# Redesigning a minibinder for a bacterial nucleoid-associated protein

The target is a bacterial nucleoid-associated protein.

Target sequence: MFDKIKELNELRKQAKKMQDMLKEEVIVVEKGNVKVKIRGDMEVEWVELDGEQRKDLAQAFNAAIKESQKVAAQKMRGQMGDFKIPGF

Starting binder sequence: NNLTPEERELAEDILDAAAQFLNIAYARLQVAKVEAEELEEEGGEGAAERRRSIRALISGAETLIKIASFFINRVMKIVQ

Computed backbone of the complex, before any changes:
């Protein structure tokens, strides 16, 4: 019989491996004069506009993505307000 | 329900990862929806390639949902 620590630690390692695989996915999209490099976990690495790197745009896009994820999570919790995982 | 602090931290890490996978899946489904609506309105050229792109987004999202489900179900079995 496995104790909970060993089983949970092995499962966490598997989850981290999947997160790492998503981070290793790299997509570059070019639309007109805009190029964007984004990871599979939705982190924008850089944005180029007319060949000029725009760190301010990458930071703004990352902030917007994170905020959108927070809002979506809050809405899901609100709709699942009567549904909770015990102990969480 | 009588998890040690270490057991709880590990379970929370796994559930946080599952939530991330669901967030990414949801984002891919939202893009697929918008692109499908645009394709229906615009029609025409490039439709086959655009449909393949939409299907890839949906398939990737389905895979992430299944992966998240796996982690959630396994955590629940371990901690009950």
């Amino acid at each position: 019989m496995f104790d909970k620590i060993k089983e949970l630690n092995e499962l966490r390692k598997q989850a981290k491996k999947m997160q790492d695989m998503l981070k290793e996915e790299v997509i570059v999209v070019e639309k007109g004069n805009v190029k964007v490099k984004i990871r599979g976990d939705m982190e924008v690495e850089w944005v180029e506009l007319d060949g000029e790197q725009r760190k301010d745009l990458a930071q703004a896009f990352n902030a917007a993505i994170k905020e959108s994820q927070k809002v979506a999570a809050q809405k899901m919790r609100g709709q699942m307000g009567d549904f909770k995982i015990p102990g969480f | 329900n009588n998890l040690t602090p270490e057991e709880r931290e590990l379970a929370e890490d796994i559930l946080d990862a599952a939530a991330q996978f669901l967030n990414i899946a949801y984002a891919r489904l939202q893009v697929a929806k918008v692109e499908a609506e645009e394709l229906e309105e615009e029609g025409g050229e490039g439709a086959a390639e655009r449909r393949r792109s939409i299907r890839a987004l949906i398939s990737g999202a389905e895979t992430l949902i299944k992966i998240a489900s796996f982690f959630i179900n396994r955590v629940m079995k371990i901690v009950q």

Every structure here is computed, and every verdict on binding is a prediction rather than a measurement.

## Glu6 to Arg and Ala17 to Pro

This mutant, altered in the binder's first helix, underperforms the starting design in silico. Arg6 keeps the contact with target Ile5, and Pro17 touches target Ala15 as well as Gln19, but binder Asp13 loses its salt bridge to target Arg12. Proline cannot donate a backbone hydrogen bond, so it may distort the helix. The starting design remains the running best.

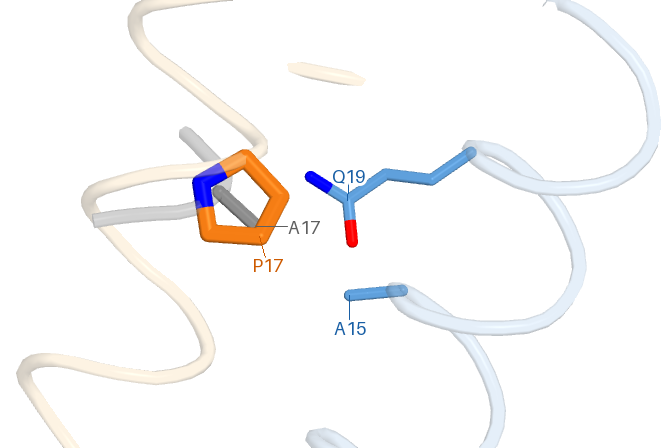
Ala17 to Pro beside target Ala15 and Gln19, with the old side chain gray, the new one orange and target residues blue. These views use one predicted model apiece and draw its polar contacts as dashes; the text counts only contacts that most of the models share.

## Glu7 to Arg and Arg28 to Phe

Predicted affinity falls sharply with these first-helix mutations. Arg7 stays against target Ile5 and Leu8 but leaves Lys4, whose positive charge may repel it. Phe28 gives up the salt bridge to target Glu25 and finds no lasting partner. Either loss could be responsible, and neither mutation is kept.

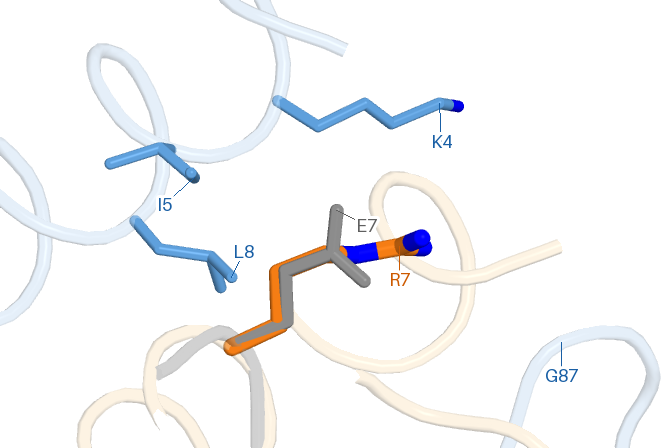
Glu7 to Arg near target Lys4, Ile5 and Leu8, with the old binder laid onto the new pose.

## Glu12 to Arg and Phe71 to Asp

The mutant is predicted to bind more weakly and is dropped. Position 12 has no stable target contact before or after. On the second helix, Phe71 lay against target Leu11, Gln14 and Ala15, whereas Asp71 only grazes Leu11 and Ala15. A short, charged side chain probably covers this largely nonpolar patch poorly, despite contacts gained elsewhere.

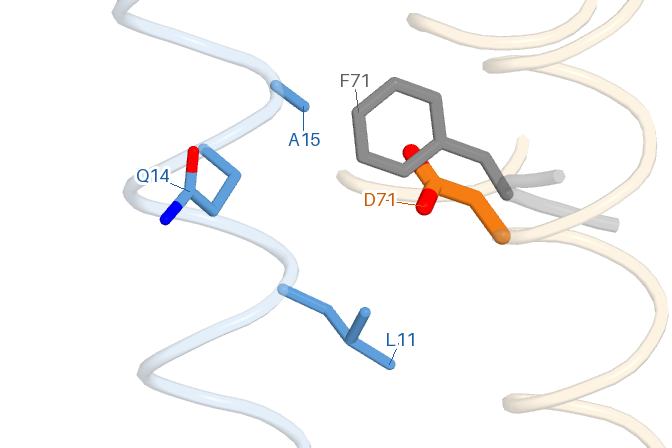
Phe71 to Asp beside target Leu11, Gln14 and Ala15.

## Leu15 to Ser, Leu64 to Met and Phe70 to Tyr

Predicted binding is about the same, so the running best stands. Ser15 merely brushes target Met76. On the second helix, Met64 takes over leucine's contact with target Leu22, while Tyr70 holds on to target Leu11 and adds a hydrogen bond to Gln14. That bond brings no evident net gain, perhaps because water satisfies these polar groups equally well.

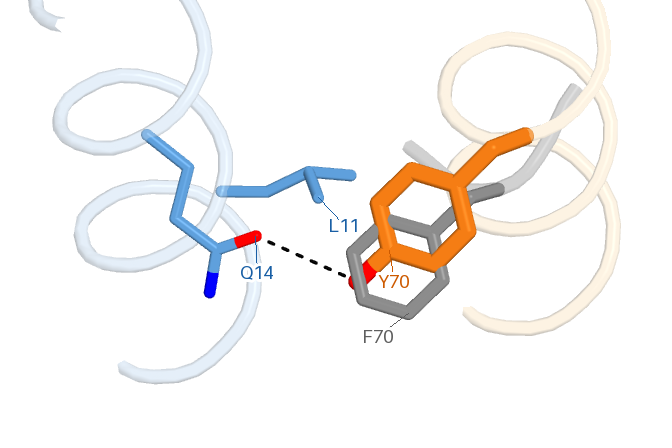
Phe70 to Tyr beside target Leu11 and Gln14.

## Ile24 to Met, Met76 to Leu and Ile78 to Gln

The modelled interface deteriorates badly. Binder Met24 keeps target Asp41 but trades Met42 for Leu22, and Leu76 loses the contact with target Ile85. Near the binder's C-terminus, Gln78 gains a backbone-mediated hydrogen bond with target Lys4 and stays against Leu8, but lets go of Glu7. Lost nonpolar packing may outweigh the new polar contacts, though no single mutation can be blamed. All are discarded.

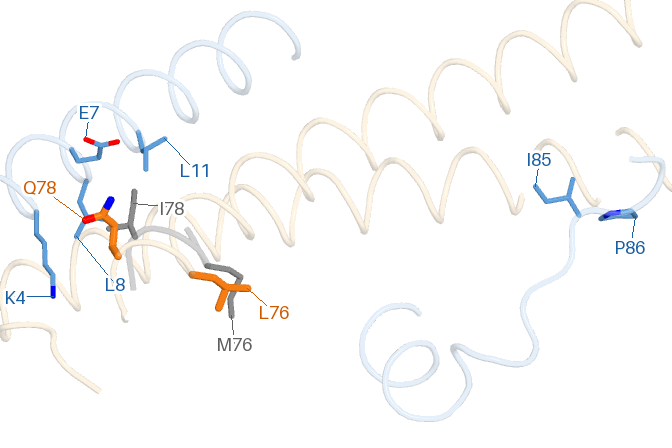
Ile78 to Gln and Met76 to Leu near target Lys4, Glu7, Leu8 and Ile85.

## Glu12 to Tyr and Tyr26 to Val

This mutant performs much like the running best in silico. Neither first-helix position touches the target consistently with its old or new side chain, which probably explains the indifference. Neither mutation is carried forward.

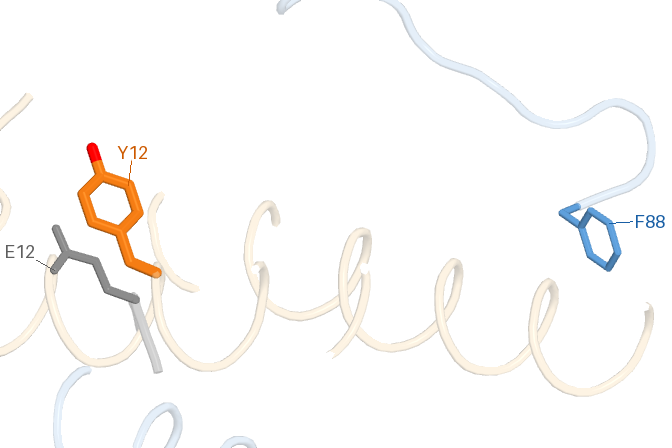
Glu12 to Tyr, shown with target Phe88.

## Asp13 to Glu and Gln80 to Tyr

Predicted affinity holds roughly steady, and the starting design stays. Glu13 preserves both the packing and the salt bridge with target Arg12, suggesting that either acid can serve here. At the binder's tail, Tyr80 loses only a faint contact with target Lys4.

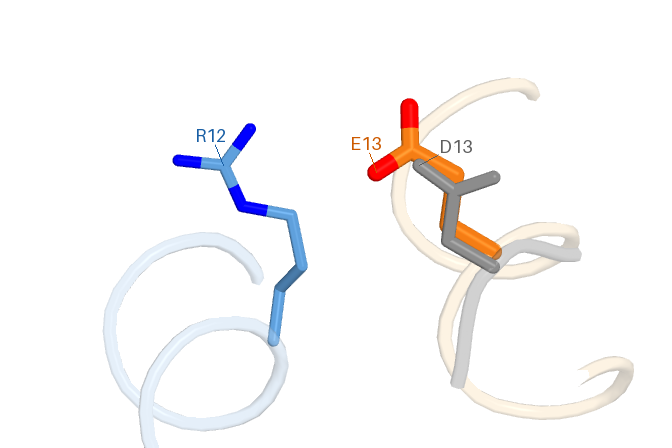
Asp13 to Glu beside target Arg12.

## Ala11 to Glu, Phe21 to Asn and Asn23 to Arg

These first-helix mutations are predicted to impair binding and are not kept. Phe21 spanned target Met18, Gln19 and Leu22, but the smaller, polar Asn21 reaches only Met18. Arg23 moves from target Gln69 to Met76, and Glu11 loses alanine's light touch on target Leu8. Losing the ring is a plausible cause, although the whole binder also shifts on the target.

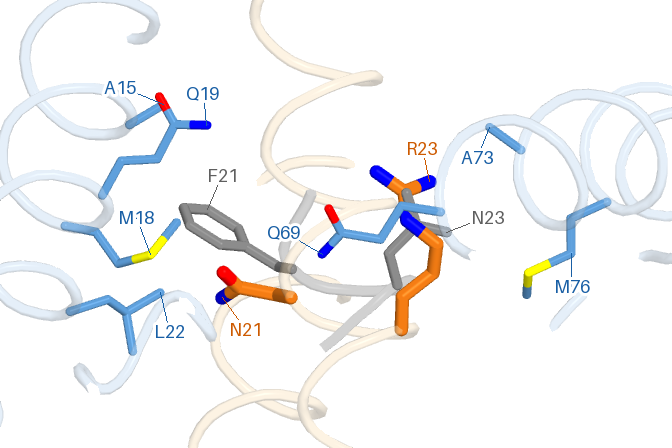
Phe21 to Asn and Asn23 to Arg among target Met18, Gln19, Leu22, Gln69 and Met76.

## Ala17 to Glu and Phe71 to Tyr

The pair underperforms by a wide margin in silico and is set aside. Tyr71 retains all of phenylalanine's partners. Glu17 leaves target Gln19 for Ala15 and a salt bridge with Lys16. Meanwhile, binder Gln20 loses its hydrogen bond to target Gln19, and binder Phe70 comes off target Leu11. The added bulk may push the helices out of position, costing more than the salt bridge returns.

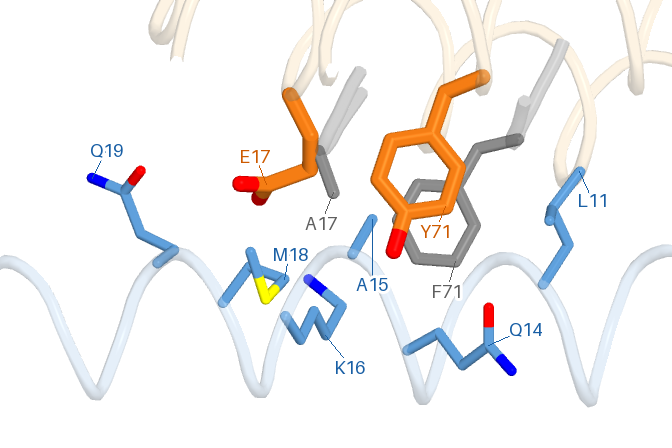
Phe71 to Tyr and Ala17 to Glu near target Leu11, Gln14, Ala15, Lys16 and Gln19.

## Glu12 to Ile and Met76 to Val

The modelled interface is about as good as before, leaving the running best in place. Ile12 picks up target Phe88, while the shorter Val76 hardly reaches target Ile85. These changes along the target's C-terminal loop may cancel, or both may matter little.

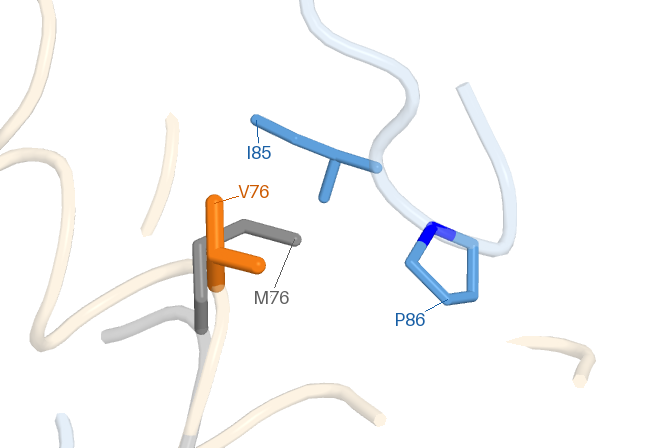
Met76 to Val near target Ile85 and Pro86.

## Ile24 to Ala and Arg28 to His

Predicted affinity falls, and both first-helix mutations are dropped. Ile24 rested on target Asp41 and Met42, but alanine only skims Gly40. His28, shorter than arginine and usually neutral, forms no salt bridge with target Glu25. Both losses probably loosen this end of the interface.

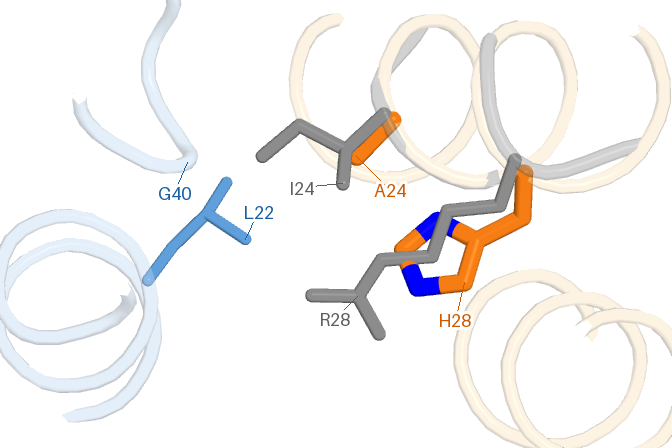
Ile24 to Ala and Arg28 to His near target Leu22 and Gly40, with the old binder laid onto the new pose.

## Ala19 to Val, Met76 to Lys and Val79 to Ile

This mutant is predicted to bind more tightly. On the first helix, Val19 reaches target Ala73 and Met76, where alanine had no lasting contact. On the second, Ile79 turns a glancing contact with target Leu8 into proper packing, while Lys76 releases target Ile85. Slightly larger nonpolar side chains plausibly fill gaps, though their contributions cannot be separated. All three mutations enter the new running best.

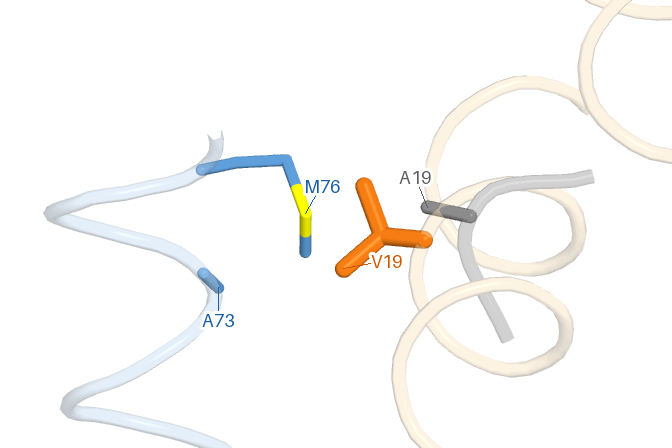
Ala19 to Val beside target Ala73 and Met76.

## Tyr26 to Leu and Ala32 to Trp

Against the new running best, predicted binding hardly changes. Leu26 just grazes target Met76, and Trp32 loses alanine's faint contact with target Ile85. Elsewhere, binder Leu15 gains target Phe83 as binder Leu64 loses target Leu22. Extra nonpolar bulk seems of little use where it misses the target, and neither mutation is retained.

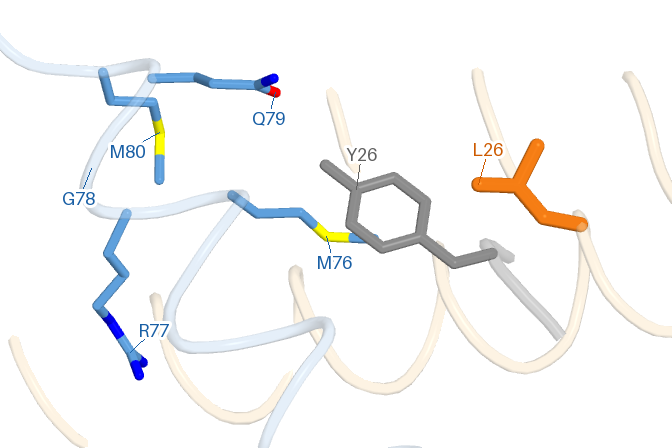
Tyr26 to Leu near target Met76, Arg77 and Met80.

## Leu29 to Val and Val75 to Met

The mutant roughly matches the running best in silico and does not replace it. Val29 loses target Phe83, while Met75, on the second helix, swaps a marginal contact with target Leu11 for packing against Phe88. Binder Arg28 also loses a hydrogen bond to the backbone of target Gly40, as binder Leu15 and Lys76 gain contacts. The gains and losses may balance.

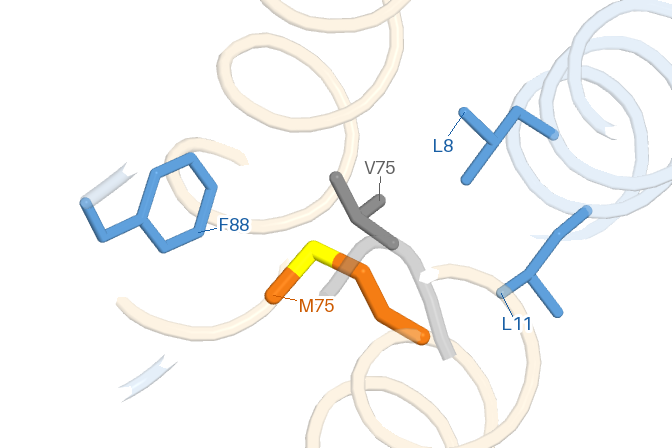
Val75 to Met among target Leu8, Leu11 and Phe88.

## Asn23 to Val and Arg52 to Asn

Predicted affinity rises. Asn23 touched only target Gln69, whereas Val23 also nestles against Ala72, Ala73 and Met76, a nonpolar helical face suited to a compact hydrophobic side chain. Binder Val19 now reaches target Arg77, and binder Ile72 meets target Met80. Position 52 stays clear of the target, so Val23 is the likelier cause, though it is not tested alone. Both mutations join the running best.

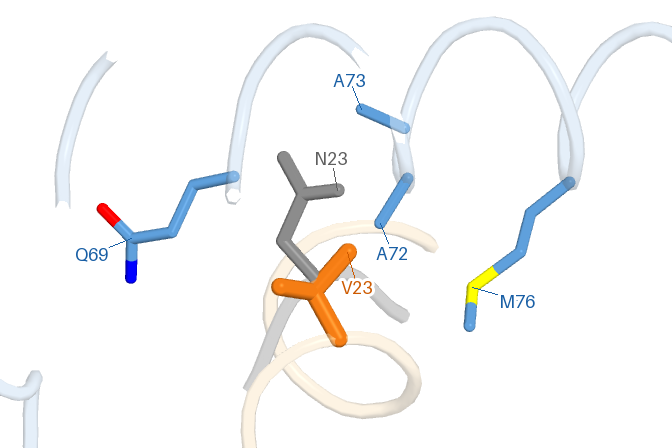
Asn23 to Val against target Gln69, Ala72, Ala73 and Met76.

## Ile14 to Thr and Ile78 to Val

Modelled binding is essentially unchanged, so neither mutation is adopted. Thr14 keeps target Leu11 but exchanges isoleucine's packing against Leu8 and Arg12 for a hydrogen bond to the Arg12 backbone. Val78 retains target Lys4, Glu7 and Leu8, suggesting that a smaller branched side chain suffices there.

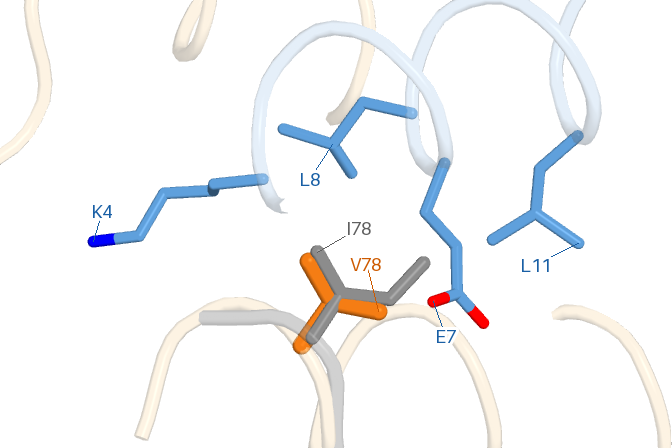
Ile78 to Val beside target Lys4, Glu7, Leu8 and Leu11.

## The final design

The overall best carries Ala19 to Val, Asn23 to Val, Arg52 to Asn, Met76 to Lys and Val79 to Ile. It far outperforms the starting design in silico, and its interface is predicted with confidence.

Final binder sequence: NNLTPEERELAEDILDAAVQFLVIAYARLQVAKVEAEELEEEGGEGAAERRNSIRALISGAETLIKIASFFINRVKKIIQ

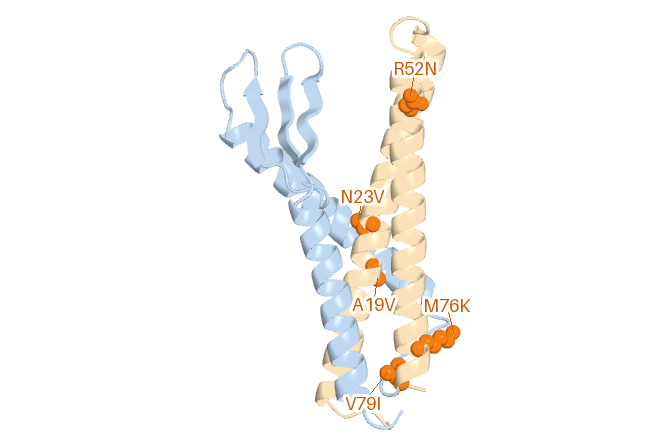
The final complex, with the target pale blue, the binder pale orange and side chains that differ from the start as orange spheres.

## What this target wants from a binder

The predictions favor nonpolar coverage of two helical surfaces. Along target Leu8, Leu11, Ala15, Met18 and Leu22, the binder keeps phenylalanines at 21 and 71, a ring at 70, and aliphatic side chains at 64, 78 and 79. Against target Ala72, Ala73 and Met76, the favored designs place valines at binder positions 19 and 23.

Around these patches, the models favor keeping an acid at binder position 13 for target Arg12, Arg28 for target Glu25, and Ile24 for target Met42. Binder positions 12, 26 and 76 appear more permissive.

The predictions argue against proline or glutamate at binder position 17, arginine at 7, and more polar replacements at 21, 71 or 78, although each was tried only alongside other mutations. An extra hydrogen bond or salt bridge does not guarantee a predicted gain, and both improvements come with closer nonpolar packing.